Q: The target is the bacterial exodeoxyribonuclease 7 small subunit: MAEEQTAQEGPLSFEQARDELEAIVRRLEDGNVTLQESVDLWERGEKLAAHCDLLLGQVESRIEAAKAQVEEPT

The starting binder is: SEAETFRNIASSLRELRPLLRRFISILMRPLRRSGGSSYGSRLRRAIRHLESLARRAERLIEEAEEVAEELERRERRRRQ

This is the structural model for those sequences.
């Protein structure tokens, strides 16, 4: 099964999340959005927050693994 | 390098954190108008979730930088 690796979690996770969050924030800060657009942006924001939960969990796991390696000098 | 990976993680989290705060600030505006409605409840939950993410990101920034510093320290010793 060939998966689309360009849309996966790696660099996509932080850079894409950052870019999309900034776009959402800029749109909402401008105040020129309709009510429907505000709802769409909220839903995208909720999905982005859930994605951030996954990212932070992965980061925590990597940090824990690295701490174990650092504690074991040999 | 592995140390650079953790420095990049910390840097990315530092960029994400202020955007989370701005998003929270934006959501607070309609919350003041809709605080007692079902929309207000959803907004309040979203805000608490984003605040939790921001706090966790800050802790992980510190931990990632500590790991990166230790890895750099070990690399320096092996080269000397």
């Amino acid at each position: 099964m060939a998966e689309e690796q360009t849309a996966q979690e790696g660099p996509l996770s932080f850079e894409q999340a950052r870019d999309e969050l900034e776009a959402i924030v800029r749109r909402l800060e401008d105040g020129n959005v309709t009510l429907q657009e505000s709802v769409d942006l909220w839903e995208r924001g909720e999905k982005l927050a859930a994605h951030c939960d996954l990212l932070l969990g992965q980061v925590e796991s990597r940090i824990e693994a690295a701490k174990a390696q650092v504690e074991e000098p040999t | 390098s592995e140390a650079e990976t953790f420095r990049n993680i910390a840097s990315s989290l530092r960029e994400l954190r202020p955007l989370l705060r701005r998003f929270i600030s934006i959501l607070m505006r309609p919350l003041r108008r809709s605080g007692g409605s079902s929309y207000g409840s959803r907004l309040r939950r979203a805000i608490r979730h984003l605040e939790s993410l921001a706090r966790r990101a800050e802790r992980l920034i510190e931990e990632a930088e500590e790991v990166a510093e230790e890895l750099e320290r070990r690399e320096r010793r092996r080269r000397q």

A: All structures and binding effects here are computational predictions, not experimental measurements.

Q: In round 1, does S12D retain, exceed or fall short of the starting binder's binding?

A: It is predicted to retain it. Asp12 rests against target Phe14 as serine does, though binder Leu19 loses contact with target Arg18. The starting binder remains the parent sequence.

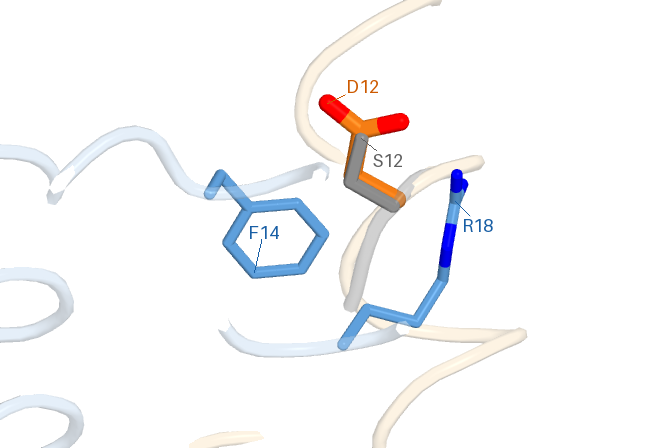
S12D with target Phe14 and Arg18; in close-ups the old side chain is gray, the new one orange and target residues blue. Only one of the repeated predictions is pictured each time, with dashes for its possible hydrogen bonds; some don't hold up in repeat predictions, and the text doesn't count them.

Q: How does T5V affect complex formation in round 2?

A: It is predicted to leave it unaffected. Threonine and valine both only graze target Arg62, so trading a hydroxyl for a methyl probably matters little. The mutation is not kept.

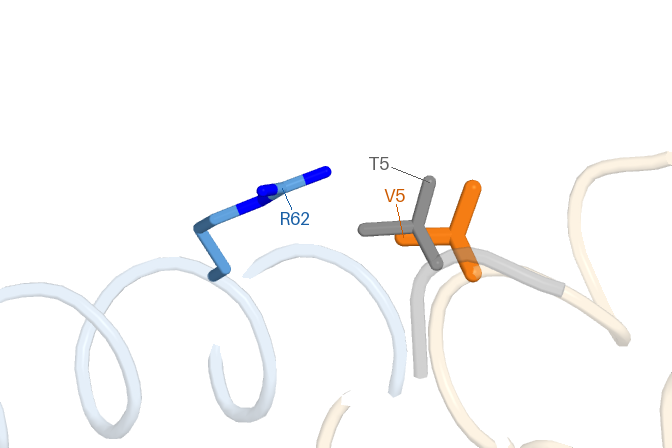
T5V with target Arg62.

Q: What affinity change is expected for L20Q+R22S+E63D in round 3?

A: A predicted decrease, so the parent sequence stays. Polar Gln20 largely gives up leucine's packing against target Leu21, and Ser22 loses arginine's salt bridge to target Glu29. Asp63 keeps the bridge to target Lys67 but leaves target Ile63. Any of these could contribute.

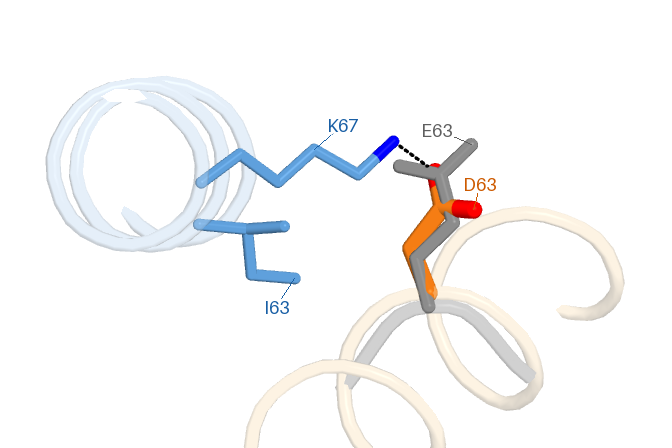
E63D with target Ile63 and Lys67.

Q: Does S12N strengthen binding in round 4?

A: No, predicted binding stays about the same, and it is set aside. Asparagine meets target Phe14 just as serine and aspartate do, suggesting a tolerant position.

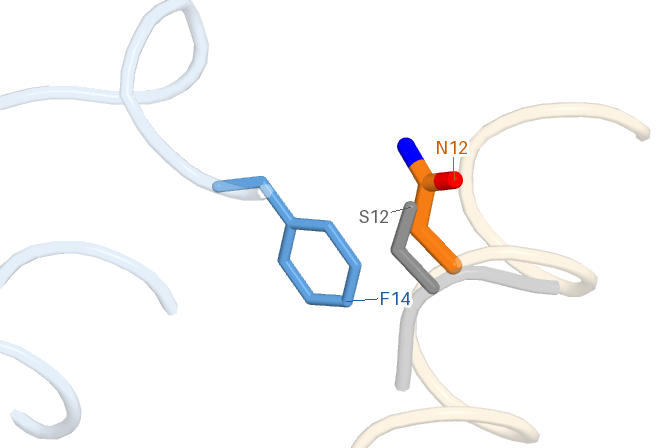
S12N with target Phe14.

Q: How does L43Q+L53V+E70D compare with the parent sequence in round 5?

A: It matches it in predicted binding and is not adopted. Gln43 still lies against target Trp42, the shorter Val53 loosens from target Ala49, Cys52 and Asp53, and Asp70 lets go of target Val70. New contacts, including binder Ala57 with target Leu56, may compensate.

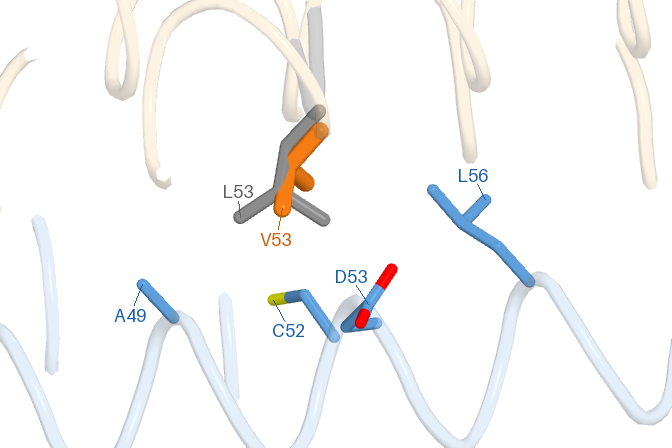
L53V with target Ala49, Cys52, Asp53 and Leu56.

Q: What does E15Y+R22V+L27F do to complex formation in round 6?

A: It is predicted to disfavour it, and is dropped. Tyr15 replaces a salt bridge to target Arg18 with a hydrogen bond, and Val22 cannot pair with target Glu29. Phe27 adds target Leu28 to its Trp42 contact, but that apparently fails to offset two lost charge pairs.

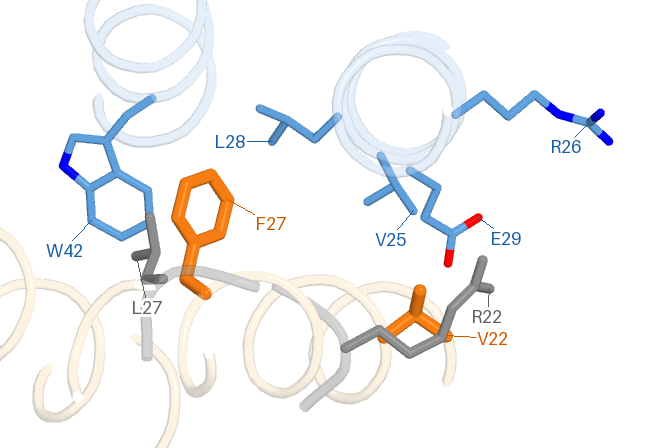
R22V and L27F with target Val25, Leu28, Glu29 and Trp42.

Q: What is the expected affinity change for L13Q+L27F+E63L in round 7?

A: A decrease is expected, so the parent sequence stands. Gln13 puts a polar amide against target Phe14 and Leu56, while Phe27 stays on target Trp42. Leu63 touches target Lys67 but loses the salt bridge. Binder Leu20 also slips off target Leu21, so the cause is hard to assign.

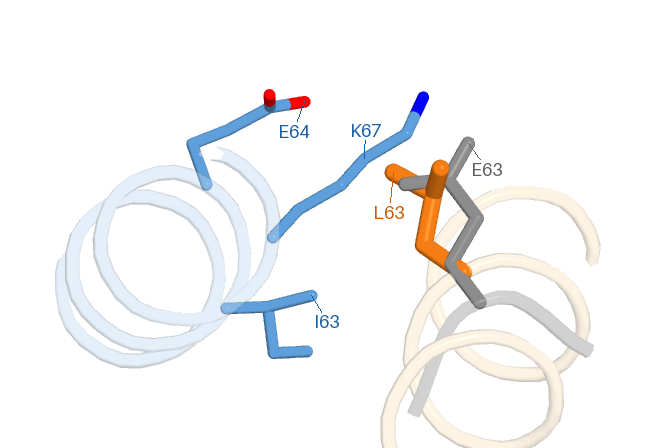
E63L with target Ile63, Glu64 and Lys67.

Q: Does S12P+F23Y+R29Q tighten binding in round 8?

A: No, modelled binding is about the same, and none is kept. Tyr23 preserves phenylalanine's contacts, adds target Leu28 and Trp42, and hydrogen-bonds to the Trp42 backbone. Pro12 still touches target Phe14, and position 29 has no steady contact either way. Proline's poor fit in helices might cancel a gain, but that is untested.

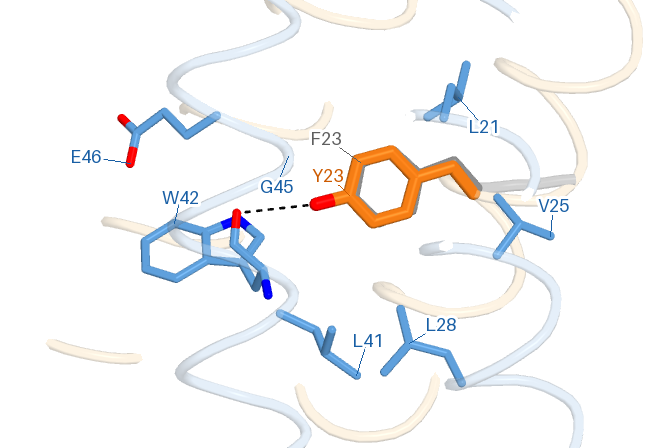
F23Y with target Leu21, Val25, Leu28, Trp42 and Gly45.

Q: Where does L16D stand against the parent sequence in round 9?

A: It falls far short in predicted binding and is discarded. Binder Leu16 sits against target Cys52, whereas with aspartate the binder has no reliable placement. Burying a charge in a hydrophobic contact is the likely cost.

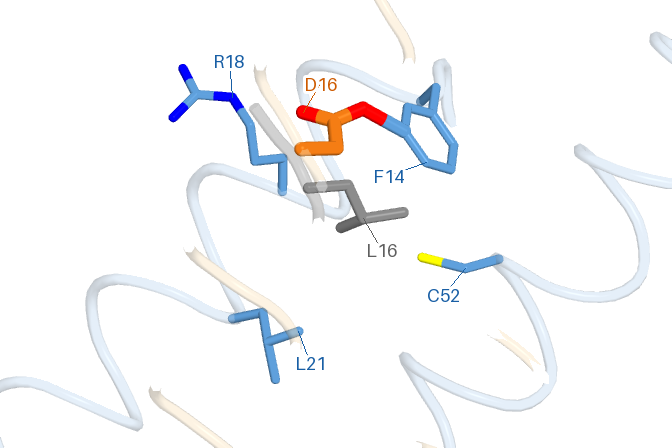
L16D with target Phe14, Arg18, Leu21 and Cys52.

Q: What is the effect of L13A+I26N+L71Q on complex formation in round 10?

A: The complex is predicted to be disfavoured, so nothing carries forward. Ala13 hardly reaches target Phe14, Asn26 keeps target Leu28 but loses Val25 and Glu29, and Gln71 leaves target Val70. Thinner hydrophobic packing at three sites is a plausible cause, along with binder Glu63 losing its bridge to target Lys67.

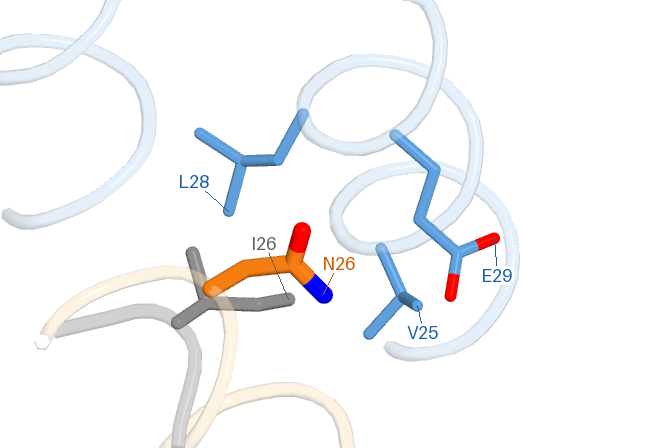
I26N with target Val25, Leu28 and Glu29.

Q: How is affinity expected to change with R22Y+F23M+L60F in round 11?

A: A large decrease is predicted, and the parent sequence stays. Tyr22 loses the bridge to target Glu29. Met23 holds target Leu21 and Ile24 but not Val25 or Gly45, perhaps lacking the ring's breadth. Phe60 keeps leucine's partners, though its bulk cannot be ruled out as a factor.

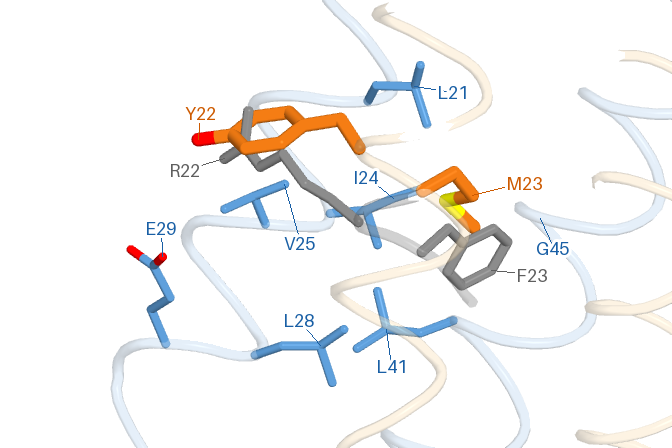
F23M and R22Y with target Leu21, Ile24, Val25, Glu29 and Gly45.

Q: Does L16D+L19Q+L53I strengthen binding in round 12?

A: No, predicted binding gets far weaker, and the variant is rejected. No dependable complex emerges. In the parent sequence, Leu19 lies on target Arg18, Leu21 and Glu22, and Leu53 on target Ala49, Cys52 and Asp53. L16D alone has a similar effect, so this says little about the other two.

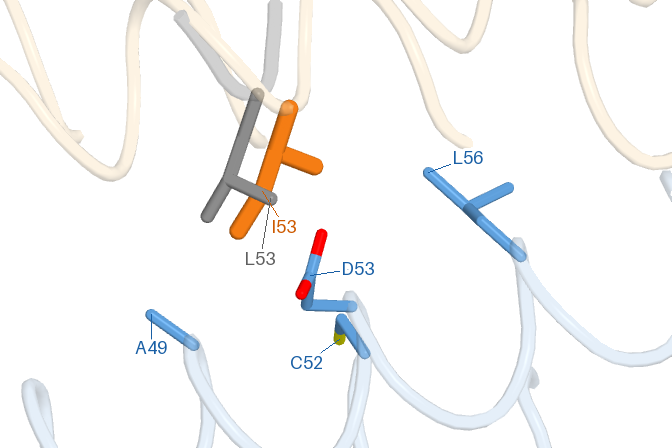
L53I with target Ala49, Cys52, Asp53 and Leu56.

Q: In round 13, does R44K+E70A+L71F match, exceed or trail the parent sequence?

A: It exceeds it in predicted binding and becomes the parent sequence. Phe71 spreads across target Ala66, Gln69 and Val70, where leucine meets only Val70. Ala70 keeps its contact with target Val70, and position 44 stays off the interface. The broader ring may explain the gain, but it is not isolated.

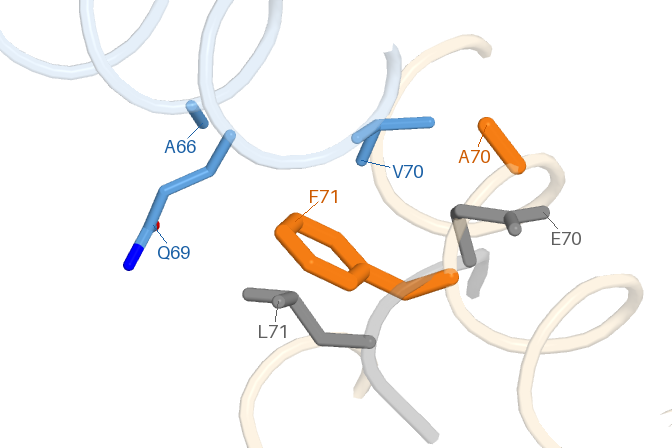
L71F and E70A with target Ala66, Gln69 and Val70.

Q: What follows for complex formation from S52R in round 14?

A: No real change is predicted, so serine stays. Neither side chain makes steady contact with the target, leaving the added charge without a lasting partner.

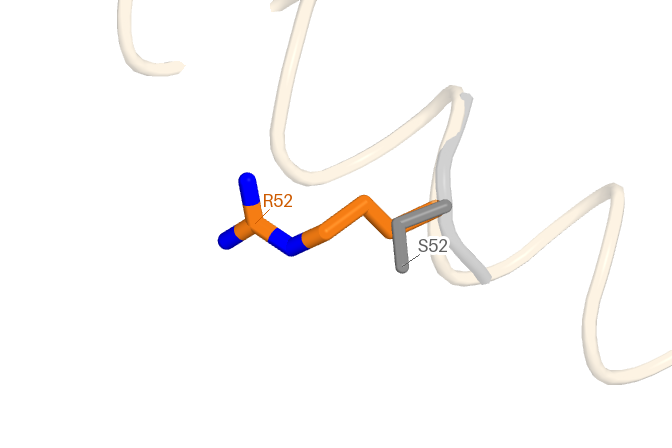
S52R, with no target residue close enough to be drawn.

Q: What affinity change should L20F bring in round 15?

A: A predicted increase, and it joins the parent sequence. Phe20 keeps leucine's contact with target Leu21 and also reaches Cys52, while binder Leu16 gains target Arg18. The ring probably fills this hydrophobic space better, and here a single mutation earns the credit.

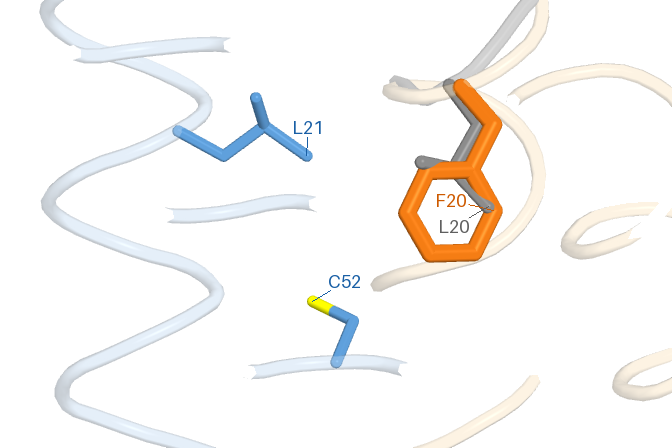
L20F with target Leu21 and Cys52.

Q: Does F6R+R22K+Y39E improve binding in round 16?

A: No, computed binding is far weaker, so it is dropped. Arg6 hydrogen-bonds to target Gln69 but abandons phenylalanine's packing on target Arg62 and Ile63. Lys22, though positive, misses the bridge to target Glu29, and Glu39 loses tyrosine's contact with target Trp42. Replacing two aromatic rings with charges plausibly adds to the damage.

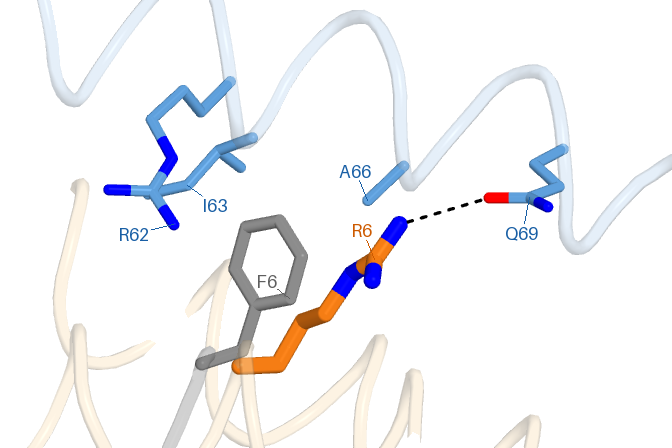
F6R with target Arg62, Ile63, Ala66 and Gln69.

Q: How does S12D+I26V+A46L measure up to the parent sequence in round 17?

A: It is predicted to surpass it, and all three mutations carry forward. Leu46 settles against target Glu46, which alanine only brushes. Val26 keeps target Leu28 and Glu29 while losing Val25, and Asp12 stays on target Phe14. S12D alone made little difference earlier, which points tentatively to the other two.

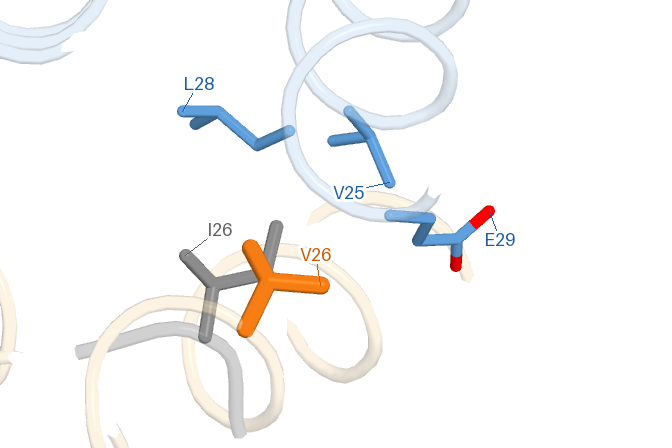
I26V with target Val25, Leu28 and Glu29.

Q: How does R74Q affect complex formation in round 18?

A: It is predicted to make little difference, and arginine is retained. Both side chains merely skim target Gln69 and Val70, so there seems little to lose.

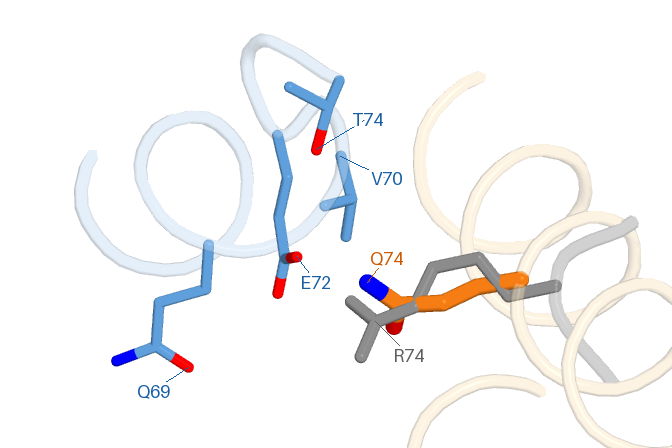
R74Q with target Gln69 and Val70.

Q: What affinity change is expected for R56Q in round 19?

A: None to speak of is predicted, so the parent sequence stays. Gln56 keeps the packing on target Leu56 but loses arginine's salt bridges to target Asp53 and Glu60. The contacts do not explain why that costs so little.

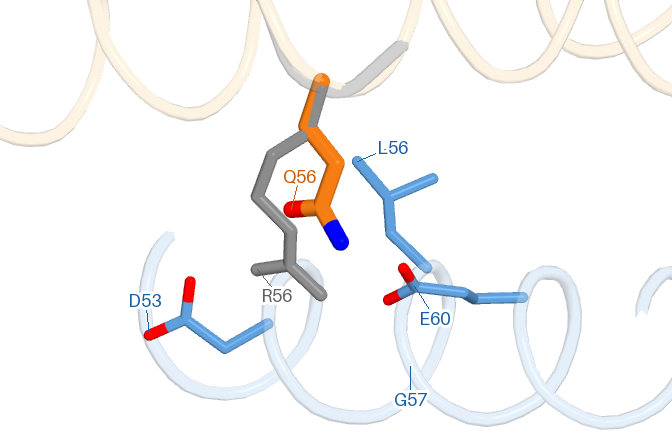
R56Q with target Asp53, Leu56 and Glu60.

Q: Which design comes out best?

A: The one from round 17, carrying S12D+L20F+I26V+R44K+A46L+E70A+L71F, is predicted to bind far better than the start: SEAETFRNIASDLRELRPLFRRFISVLMRPLRRSGGSSYGSRLKRLIRHLESLARRAERLIEEAEEVAEAFERRERRRRQ

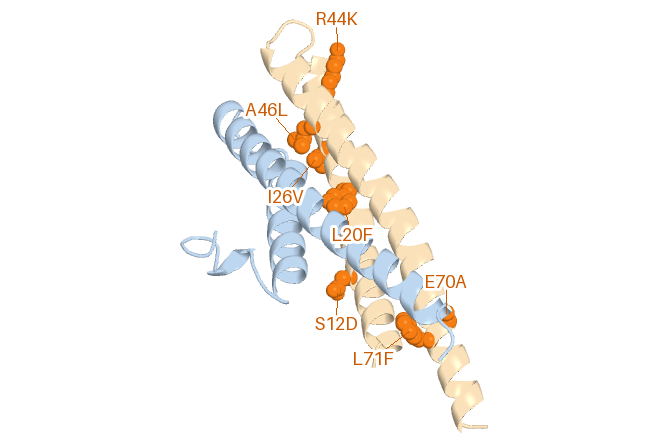
The final complex, with the target pale blue, the binder pale orange and the changed side chains as orange spheres.

Q: What does this target want from a binder?

A: The predictions favour two helices laying hydrophobic side chains along the target's helices. The clearest evidence is for binder Leu16, finally against target Phe14 and Arg18, and Phe20, spanning target Leu21 and Cys52. The best design also has rings at binder position 23, over target Leu21 to Leu28, and at 6 and 71, near target Ala66, with nonpolar residues at 13, 26 and 46. Support for these comes from combined mutations.

The predictions also favour keeping binder Glu15, Arg22 and Glu63 paired with target Arg18, Glu29 and Lys67. Every variant replacing Arg22 fares worse, though none changes it alone. Binder positions 5, 12, 52, 56 and 74 tolerate the substitutions tried. Above all, the predictions argue against aspartate at 16, and more tentatively against polar or charged residues at 6, 13, 20 and 26.